Student: One target leucine stands out at this site, ringed by side chains from both antibody chains. The target is acyl carrier protein from Burkholderiales, and the binder is an antibody Fv.

Target sequence: MTNTIDITETIQATCRELLKLPDLAPGEDFFDRGVSSLTVVELQLRIEEQLSLQVATSKLMAAPSIDGWANAYRDAASAA

Starting design: VH: QVQLQESGPGLVKPSQTLSLTCSFSGFSLSSSLTVIGWIRQPSGKGLEWLAHIYLRDIKFYNPSLKSRLTISKDTSKNQVSLKITSVTAADTAVYFCAHISYELYAFDYWGQGTLVTVSS VL: DIQMTQSTSSLSASVGDRVTITCRASQSIFNYLNWYQQKPGKAVKLLIYYASKLQSGVPSRFSGSGSGTDYTLTISSLQQEDFATYFCQQAWIMPWTFGQGTKLEIK

Here is the predicted structure of the unmutated complex.
């Protein structure tokens, strides 16, 4: 199975675009920037469509940052 | 026209399971962002969010009740159900289902509510 | 959990009055603050979302304002049909929480 999609870059680009936060740092907590829980779920759904991966929403909510999500989706890709 | 309607048992004995159904119409279920939630109100008291479910089967529960709650959907019937196990008198309330708008960040359409009384 | 406080549990006013209802969050909620109207025997109605935006079909006499932790609902000229209980609710992070309600009684 070949995956040409960079997980971290996909998450970073989708977060900055959908949240309209082009300066979002990789370690920054989404909620500290005023992002709502509903928007975070929309992010998850958009990212999972692009990556063809799934991560439990509770895991993503526990580490709500570009870096935290990148780690979670890399873990999911390794288990596939 | 968006419409939601709750149905429930009216009376439930303590320790039993309370089962509620929300029937809805007037909005598309083709969107993964369609969200239906449950809220309750004890007599003369405030509103308490219980749970909500996305059509993609992502579920959220109020942590104070999560061990007793199960939310589920039946997309072929346009229905969402809530179960509350091991009920007590504290579960006596009017139960509402409501649509949650992603664009508004709000419960934008509510059912009329159904009273459930927990009594021996 | 974010506590939502409506310090006034009931208030009385006359038709034509300007009425203000307040709501305080225990921490900043980034304007994810909604107002609802509840009348006995009727479905709950969304009035205001995102602190200040008016829901479709809601009369323009209703307005919302505030930011951070402090929010208000204003009815600029009270009407007979505005007798109801009003709830604020935060939609920033779960669990989503409501104020205890403010009952508006018409003299």
């Amino acid at each position: 199975m070949t995956n040409t999609i960079d997980i971290t870059e996909t998450i970073q680009a989708t977060c900055r675009e959908l949240l309209k936060l082009p300066d979002l740092a990789p370690g920054e907590d989404f909620f500290d920037r005023g992002v709502s829980s509903l928007t975070v779920v929309e992010l998850q759904l958009r990212i999972e469509e692009q990556l063809s991966l799934q991560v439990a929403t509770s895991k993503l909510m526990a580490a709500p940052s570009i870096d935290g999500w990148a780690n979670a989706y890399r873990d999911a890709a390794s288990a596939a | 026209q968006v419409q939601l309607q709750e149905s429930g048992p009216g009376l439930v004995k303590p320790s039993q399971t309370l089962s509620l159904t929300c029937s809805f119409s007037g909005f598309s279920l083709s969107s993964s962002l369609t969200v239906i939630g449950w809220i309750r109100q004890p007599s003369g008291k405030g509103l308490e969010w219980l749970a909500h479910i996305y059509l993609r089967d992502i579920k959220f529960y109020n942590p104070s009740l999560k061990s007793r709650l199960t939310i589920s959907k039946d997309t072929s019937k346009n229905q969402v159900s809530l179960k509350i196990t091991s009920v007590t008198a504290a579960d006596t309330a009017v139960y509402f289902c409501a649509h949650i708008s992603y664009e508004l960040y709000a419960f934008d359409y509510w059912g009329q509510g159904t009273l459930v009384t927990v009594s021996s | 959990d974010i506590q939502m406080t409506q310090s006034t549990s009931s208030l009385s006013a006359s038709v034509g009055d300007r009425v203000t209802i307040t709501c305080r969050a225990s921490q900043s909620i980034f304007n994810y603050l909604n107002w609802y109207q509840q009348k006995p025997g009727k479905a709950v109605k969304l009035l205001i979302y995102y602190a200040s935006k008016l829901q479709s079909g809601v009369p323009s006499r209703f307005s919302g304002s505030g930011s951070g932790t402090d929010y208000t609902l204003t009815i600029s000229s009270l009407q007979q049909e505005d007798f109801a209980t009003y709830f604020c609710q935060q939609a920033w992070i779960m669990p989503w929480t409501f104020g205890q309600g403010t009952k508006l009684e018409i003299k």

Tutor: That is L38, on a helix. VH covers the neighbouring V41, L45, T57 and M61, while VL meets the stretch from F31 to S37. Binder residues carry a VH or VL label, unlabelled ones are the target's, and numbering is sequential along each chain. Every structure and outcome here is computed, with nothing measured in a lab. Each variant is compared with the template, the best design so far.

Student: Is the variant with Y to R at VL position 32 a stronger or weaker binder than the template?

Tutor: Weaker, by prediction. VL Y32 rests against S36 and hydrogen-bonds to the backbone of G34. Arginine yields no reliable pose, but a flexible, charged chain probably fits this loop less well than a flat ring.

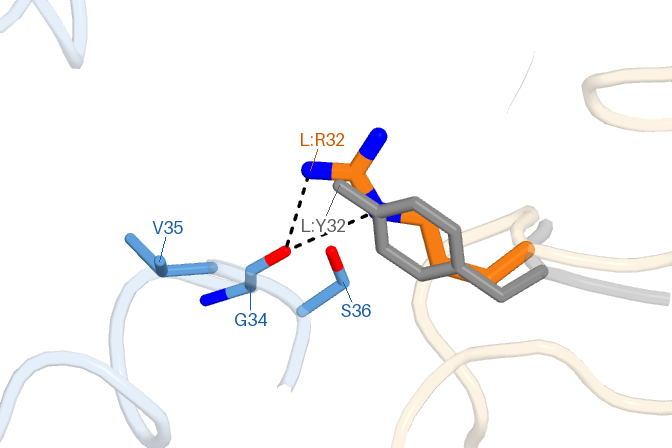
Y to R at VL position 32, with the old side chain gray, the new one orange, and target G34, V35 and S36 blue. These views use one predicted model apiece and draw its polar contacts as dashes; a bond that most other predictions lack is treated as absent in the text.

Student: What's the verdict on I to W at VH position 100?

Tutor: Unfavourable, with much weaker predicted binding. VH I100 sits against L38, a natural pairing of aliphatic side chains. The variant cannot be placed confidently, and I infer that tryptophan is too bulky here.

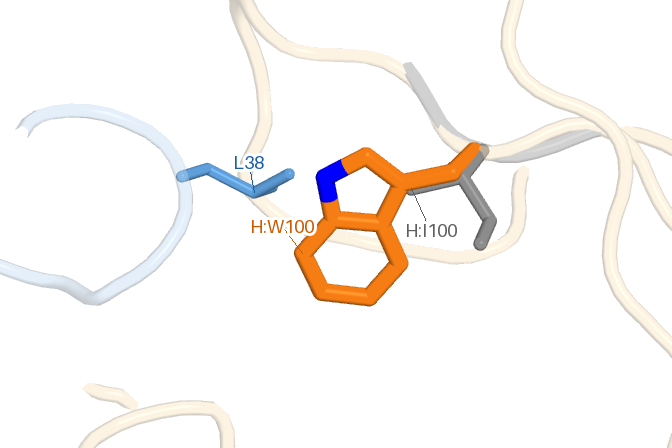
I to W at VH position 100 beside target L38, overlaid on the template's pose.

Student: Tell me if F to Y at VH position 60 compromises binding.

Tutor: Yes, predicted binding is badly compromised. VH F60 lies on a largely nonpolar patch of V41, T57 and M61. Tyrosine adds only a hydroxyl, yet the pose becomes uncertain. That group may lack room or a hydrogen-bond partner.

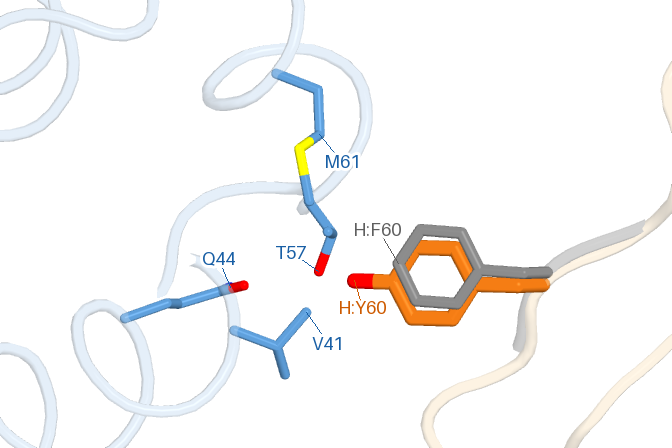
F to Y at VH position 60 on the template's pose, with target V41, Q44, T57 and M61.

Student: State how R to N at VH position 56 alters the interaction with the target.

Tutor: The modelled interaction is diminished. VH R56 only grazes L45, and asparagine gives no dependable structure, so the contacts don't explain the loss.

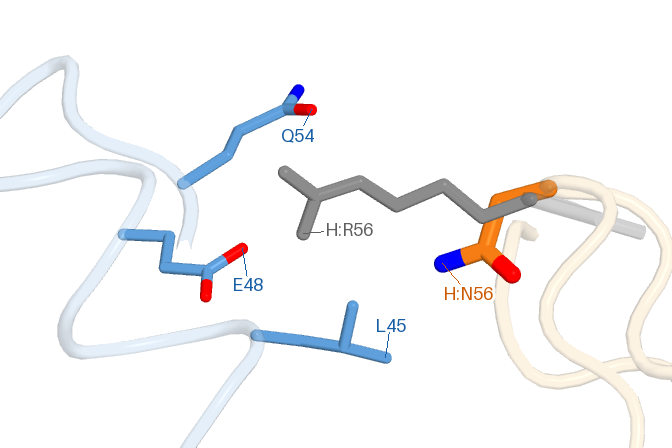
R to N at VH position 56 on the template's pose, near target L45, E48 and Q54.

Student: I'm deciding whether to order the variant with F to L at VL position 30. Does it bind better or worse than the template?

Tutor: Worse; predicted binding drops sharply. VL F30 lies over G34, where the absence of a side chain exposes the backbone. Leucine's placement is unresolved, but its branched shape may cover that flat surface poorly.

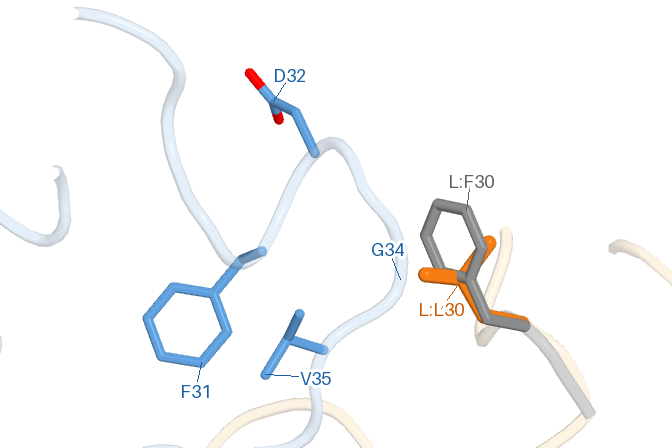
F to L at VL position 30 on the template's pose, with target F31, D32, G34 and V35.

Student: Might I to R at VH position 58 be expected to make binding poorer?

Tutor: Yes, far poorer binding is expected. VH I58 nestles against L45 and T57. No trustworthy pose emerges with arginine, whose length and charge presumably suit that spot less than a compact hydrophobic group does.

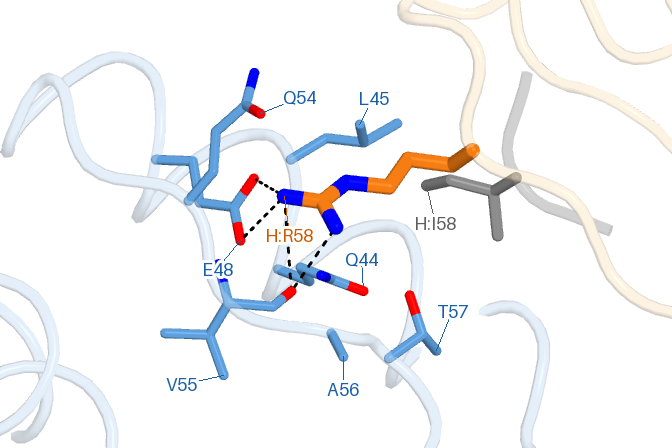
I to R at VH position 58, with target residues including L45, E48 and T57.

Student: Does W to N at VL position 92 make a stronger or weaker binder?

Tutor: A weaker one, in the prediction. VL W92 leans on F31 and S36 and hydrogen-bonds to the backbone of V35, while its own backbone bonds to S37. Asparagine leaves the pose in doubt. It can donate hydrogen bonds too, but may lack the reach and surface of a ring.

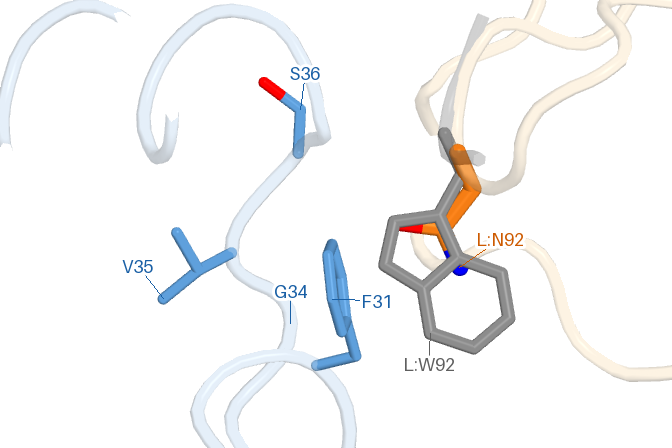
W to N at VL position 92 on the template's pose, with target F31, G34, V35 and S36.

Student: What's the verdict on I to Y at VL position 93?

Tutor: Neutral. Predicted binding is about the same. Tyrosine touches F31 as isoleucine does, suggesting that either supplies enough nonpolar surface. Elsewhere, VH I58 loses touch with L45. The swap isn't kept, so the template is still the starting design.

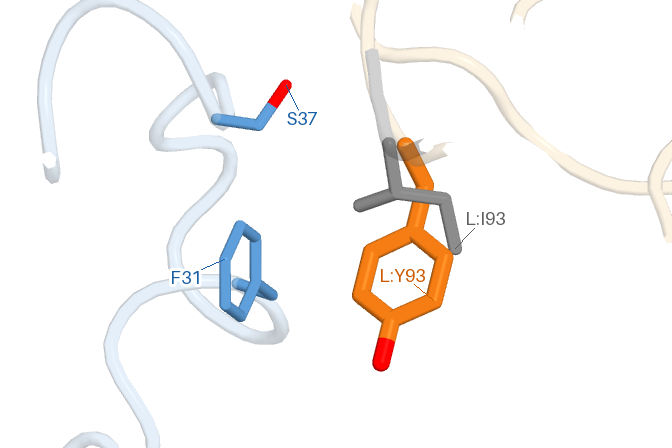
I to Y at VL position 93 beside target F31 and S37.

Student: Tell me if L to Q at VH position 33 compromises binding.

Tutor: Yes, severely, according to the prediction. VH L33 contacts E42 and L45. Glutamine is similar in size but gives no settled pose, which suggests that nonpolar character matters here, even beside a glutamate.

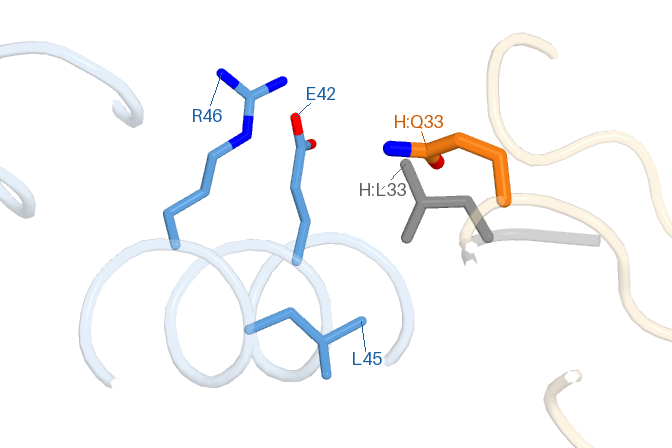
L to Q at VH position 33 on the template's pose, with target E42, L45 and R46.

Student: State how F to E at VL position 30 alters the interaction.

Tutor: It is predicted to be greatly diminished. The ring covering G34 is gone, and no reliable arrangement replaces it. Repulsion from nearby D32 could contribute, but uncharged leucine also fares badly, so losing the ring is the simpler inference.

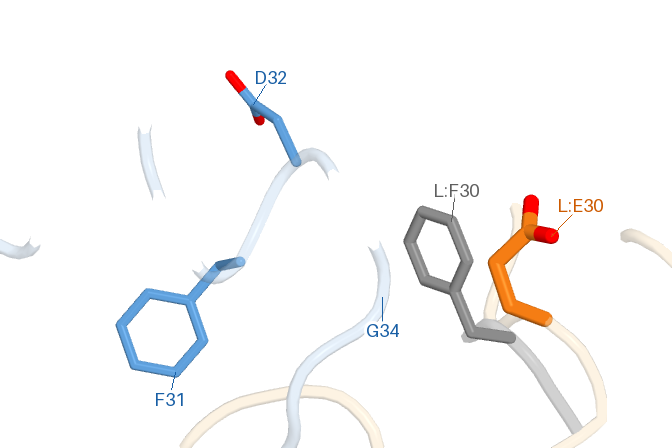
F to E at VL position 30 on the template's pose, near target F31, D32 and G34.

Student: Suppose I order the variant with Y to S at VL position 32. Is it better or worse than the template?

Tutor: Much worse; expected binding falls steeply. The pose is uncertain, but serine is probably too short to reproduce tyrosine's contacts with G34 and S36. Taken with the arginine result, this suggests that neither a hydroxyl nor length alone replaces the ring.

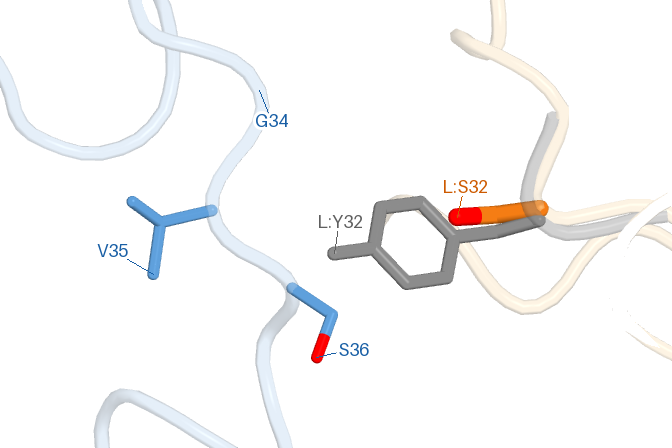
Y to S at VL position 32 on the template's pose, with target G34, V35 and S36.

Student: Might the variant with W to H at VL position 92 bind more poorly?

Tutor: No; it is predicted to bind better, and it becomes the template. Histidine gives up tryptophan's packing against F31 and S36, but keeps the hydrogen bonds to V35 and S37 and adds one to the backbone of F31. Elsewhere, VH R56 gains contact with Q54. A small, rigid ring may present its nitrogens to the target backbone in a way asparagine's amide cannot match.

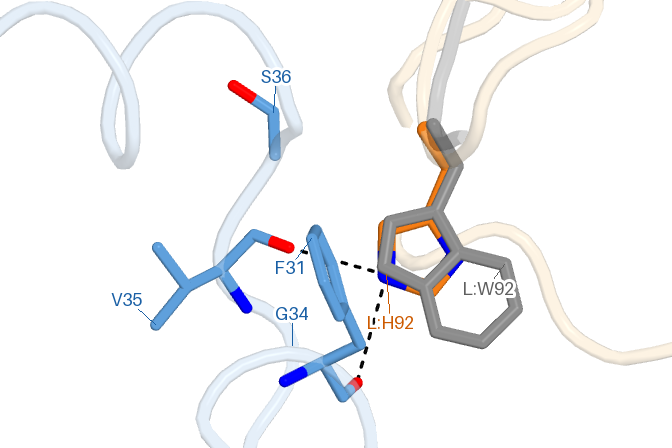
W to H at VL position 92 among target F31, G34, V35 and S36.

Student: Is the variant with F to K at VH position 60 stronger or weaker than this new template?

Tutor: Far weaker, as modelled, and without a credible pose. Lysine would bring a charge to where phenylalanine meets V41, T57 and M61. As with tyrosine, the patch seems to reject a polar tip.

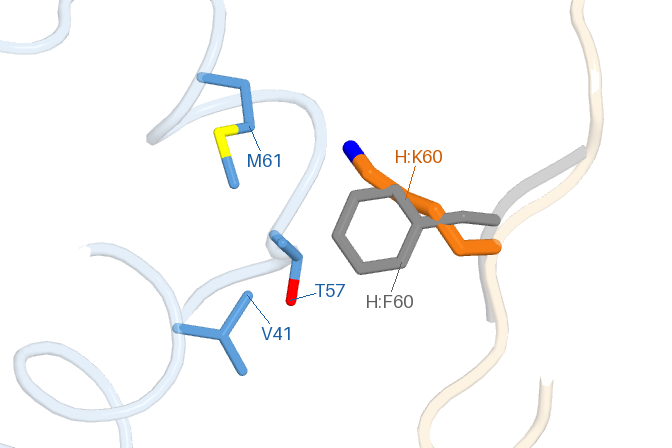
F to K at VH position 60 on the template's pose, with target V41, T57 and M61.

Student: What's the verdict on F to L at VL position 30, now that VL H92 is present?

Tutor: Unfavourable again, with far weaker binding predicted. Removing the ring from G34 still leaves the complex unresolved, so the nearby histidine apparently cannot compensate.

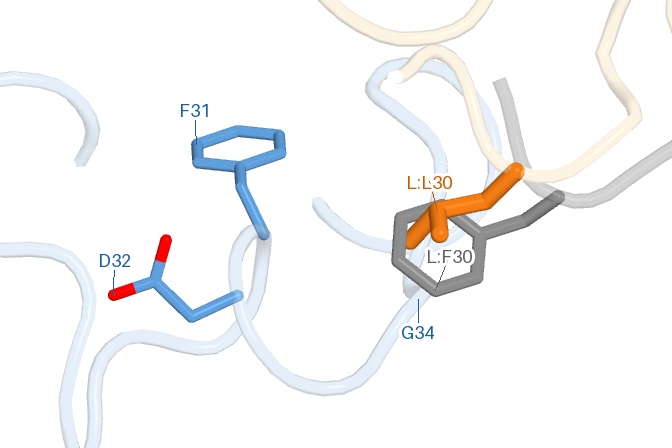
F to L at VL position 30 beside target F31, D32 and G34.

Student: Tell me if Y to H at VH position 102 compromises binding.

Tutor: It doesn't; it strengthens predicted binding and is carried forward. In the template, VH Y102 touches only E42. Histidine keeps that contact, hydrogen-bonds to E42 and also meets L38, while VL W96 gains a hydrogen bond to S37. The smaller polar ring plausibly fits better between a leucine and a carboxylate.

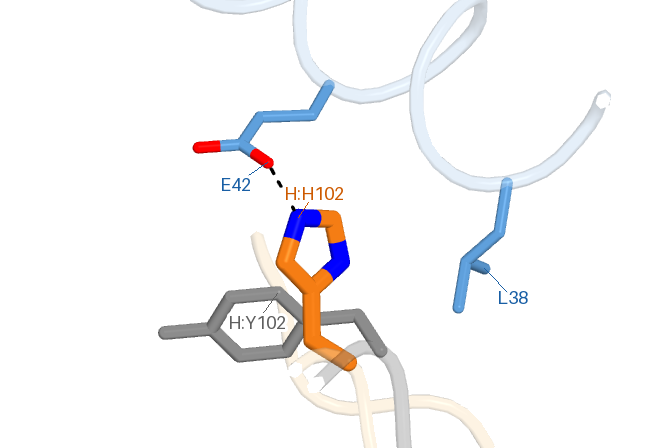
Y to H at VH position 102 with target L38 and E42.

Student: State how Y to H at VH position 105 alters the interaction.

Tutor: The computed interaction is enhanced, and this swap joins the template. VH Y105 lies against S36 and L38 and hydrogen-bonds to T39. Histidine stays on L38 and bonds to both S36 and T39, so its ring nitrogens seem well matched to those hydroxyls. The gain comes despite VH Y54 leaving L38, VL Y32 losing its bond to G34, and VL W96 losing its bond to S37.

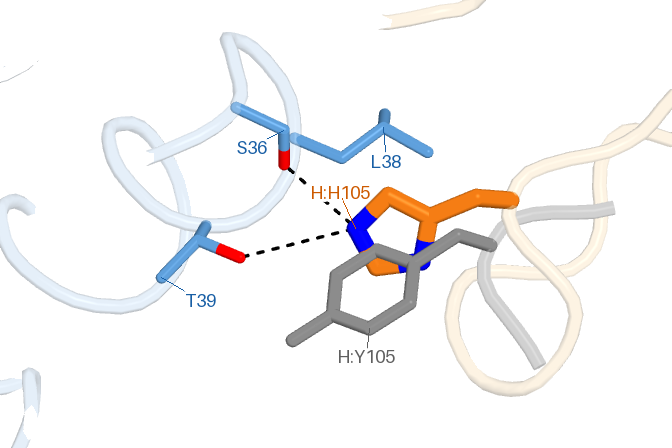
Y to H at VH position 105 with target S36, L38 and T39.

Student: I'm weighing an order for I to R at VH position 58 on this template. Better or worse?

Tutor: Far worse; predicted binding drops heavily, and the swap is discarded. The pose shifts: whereas isoleucine contacts L45 and T57, arginine lies against F31 and hydrogen-bonds to the backbone of M61. VH L33 loses E42, and VH R56 loses both L45 and a salt bridge with E48. Arginine probably fits the original spot poorly, and its new contacts don't appear to repay those losses.

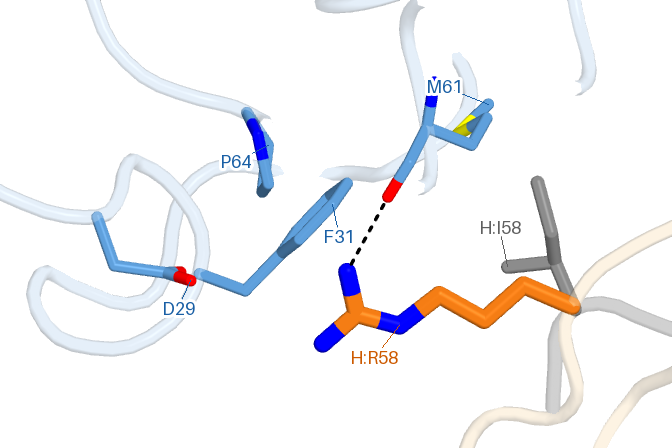
I to R at VH position 58, with the old binder overlaid on the new pose, near target D29, F31, M61 and P64.

Student: Which design comes out best overall?

Tutor: The one combining W to H at VL position 92 with Y to H at VH positions 102 and 105. It is predicted to bind far better than the start, with a confidently modelled interface.

Final design: VH: QVQLQESGPGLVKPSQTLSLTCSFSGFSLSSSLTVIGWIRQPSGKGLEWLAHIYLRDIKFYNPSLKSRLTISKDTSKNQVSLKITSVTAADTAVYFCAHISHELHAFDYWGQGTLVTVSS VL: DIQMTQSTSSLSASVGDRVTITCRASQSIFNYLNWYQQKPGKAVKLLIYYASKLQSGVPSRFSGSGSGTDYTLTISSLQQEDFATYFCQQAHIMPWTFGQGTKLEIK

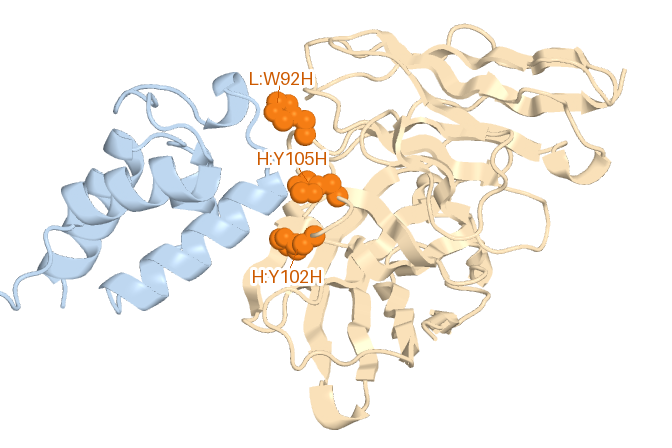
The whole final complex, with the target pale blue, the binder pale orange and the side chains that differ from the start as orange spheres.

Student: So what does this target want from a binder?

Tutor: The predictions favour nonpolar cover for L38, from VH I100 and VL W96, bordered by small polar rings. VH H105 bonds to S36 and T39, and VL H92 to the backbone of F31 and V35, while the backbones of VL H92 and VL M94 hold S37. VH H102 ends up touching only L38, so its bond to E42 may not be the reason it helps.

They also favour aromatic rings at VL positions 30 and 32, over G34 and S36, and hydrophobic VH L33, VH I58 and VH F60 along the helices. VH position 56 does better with arginine, which reaches E48 in the final design, while VL position 93 accepts isoleucine or tyrosine. The predictions argue against polar or charged groups at VH positions 33, 58 and 60, tryptophan's bulk at VH position 100, and giving up the rings at VL positions 30, 32 and 92.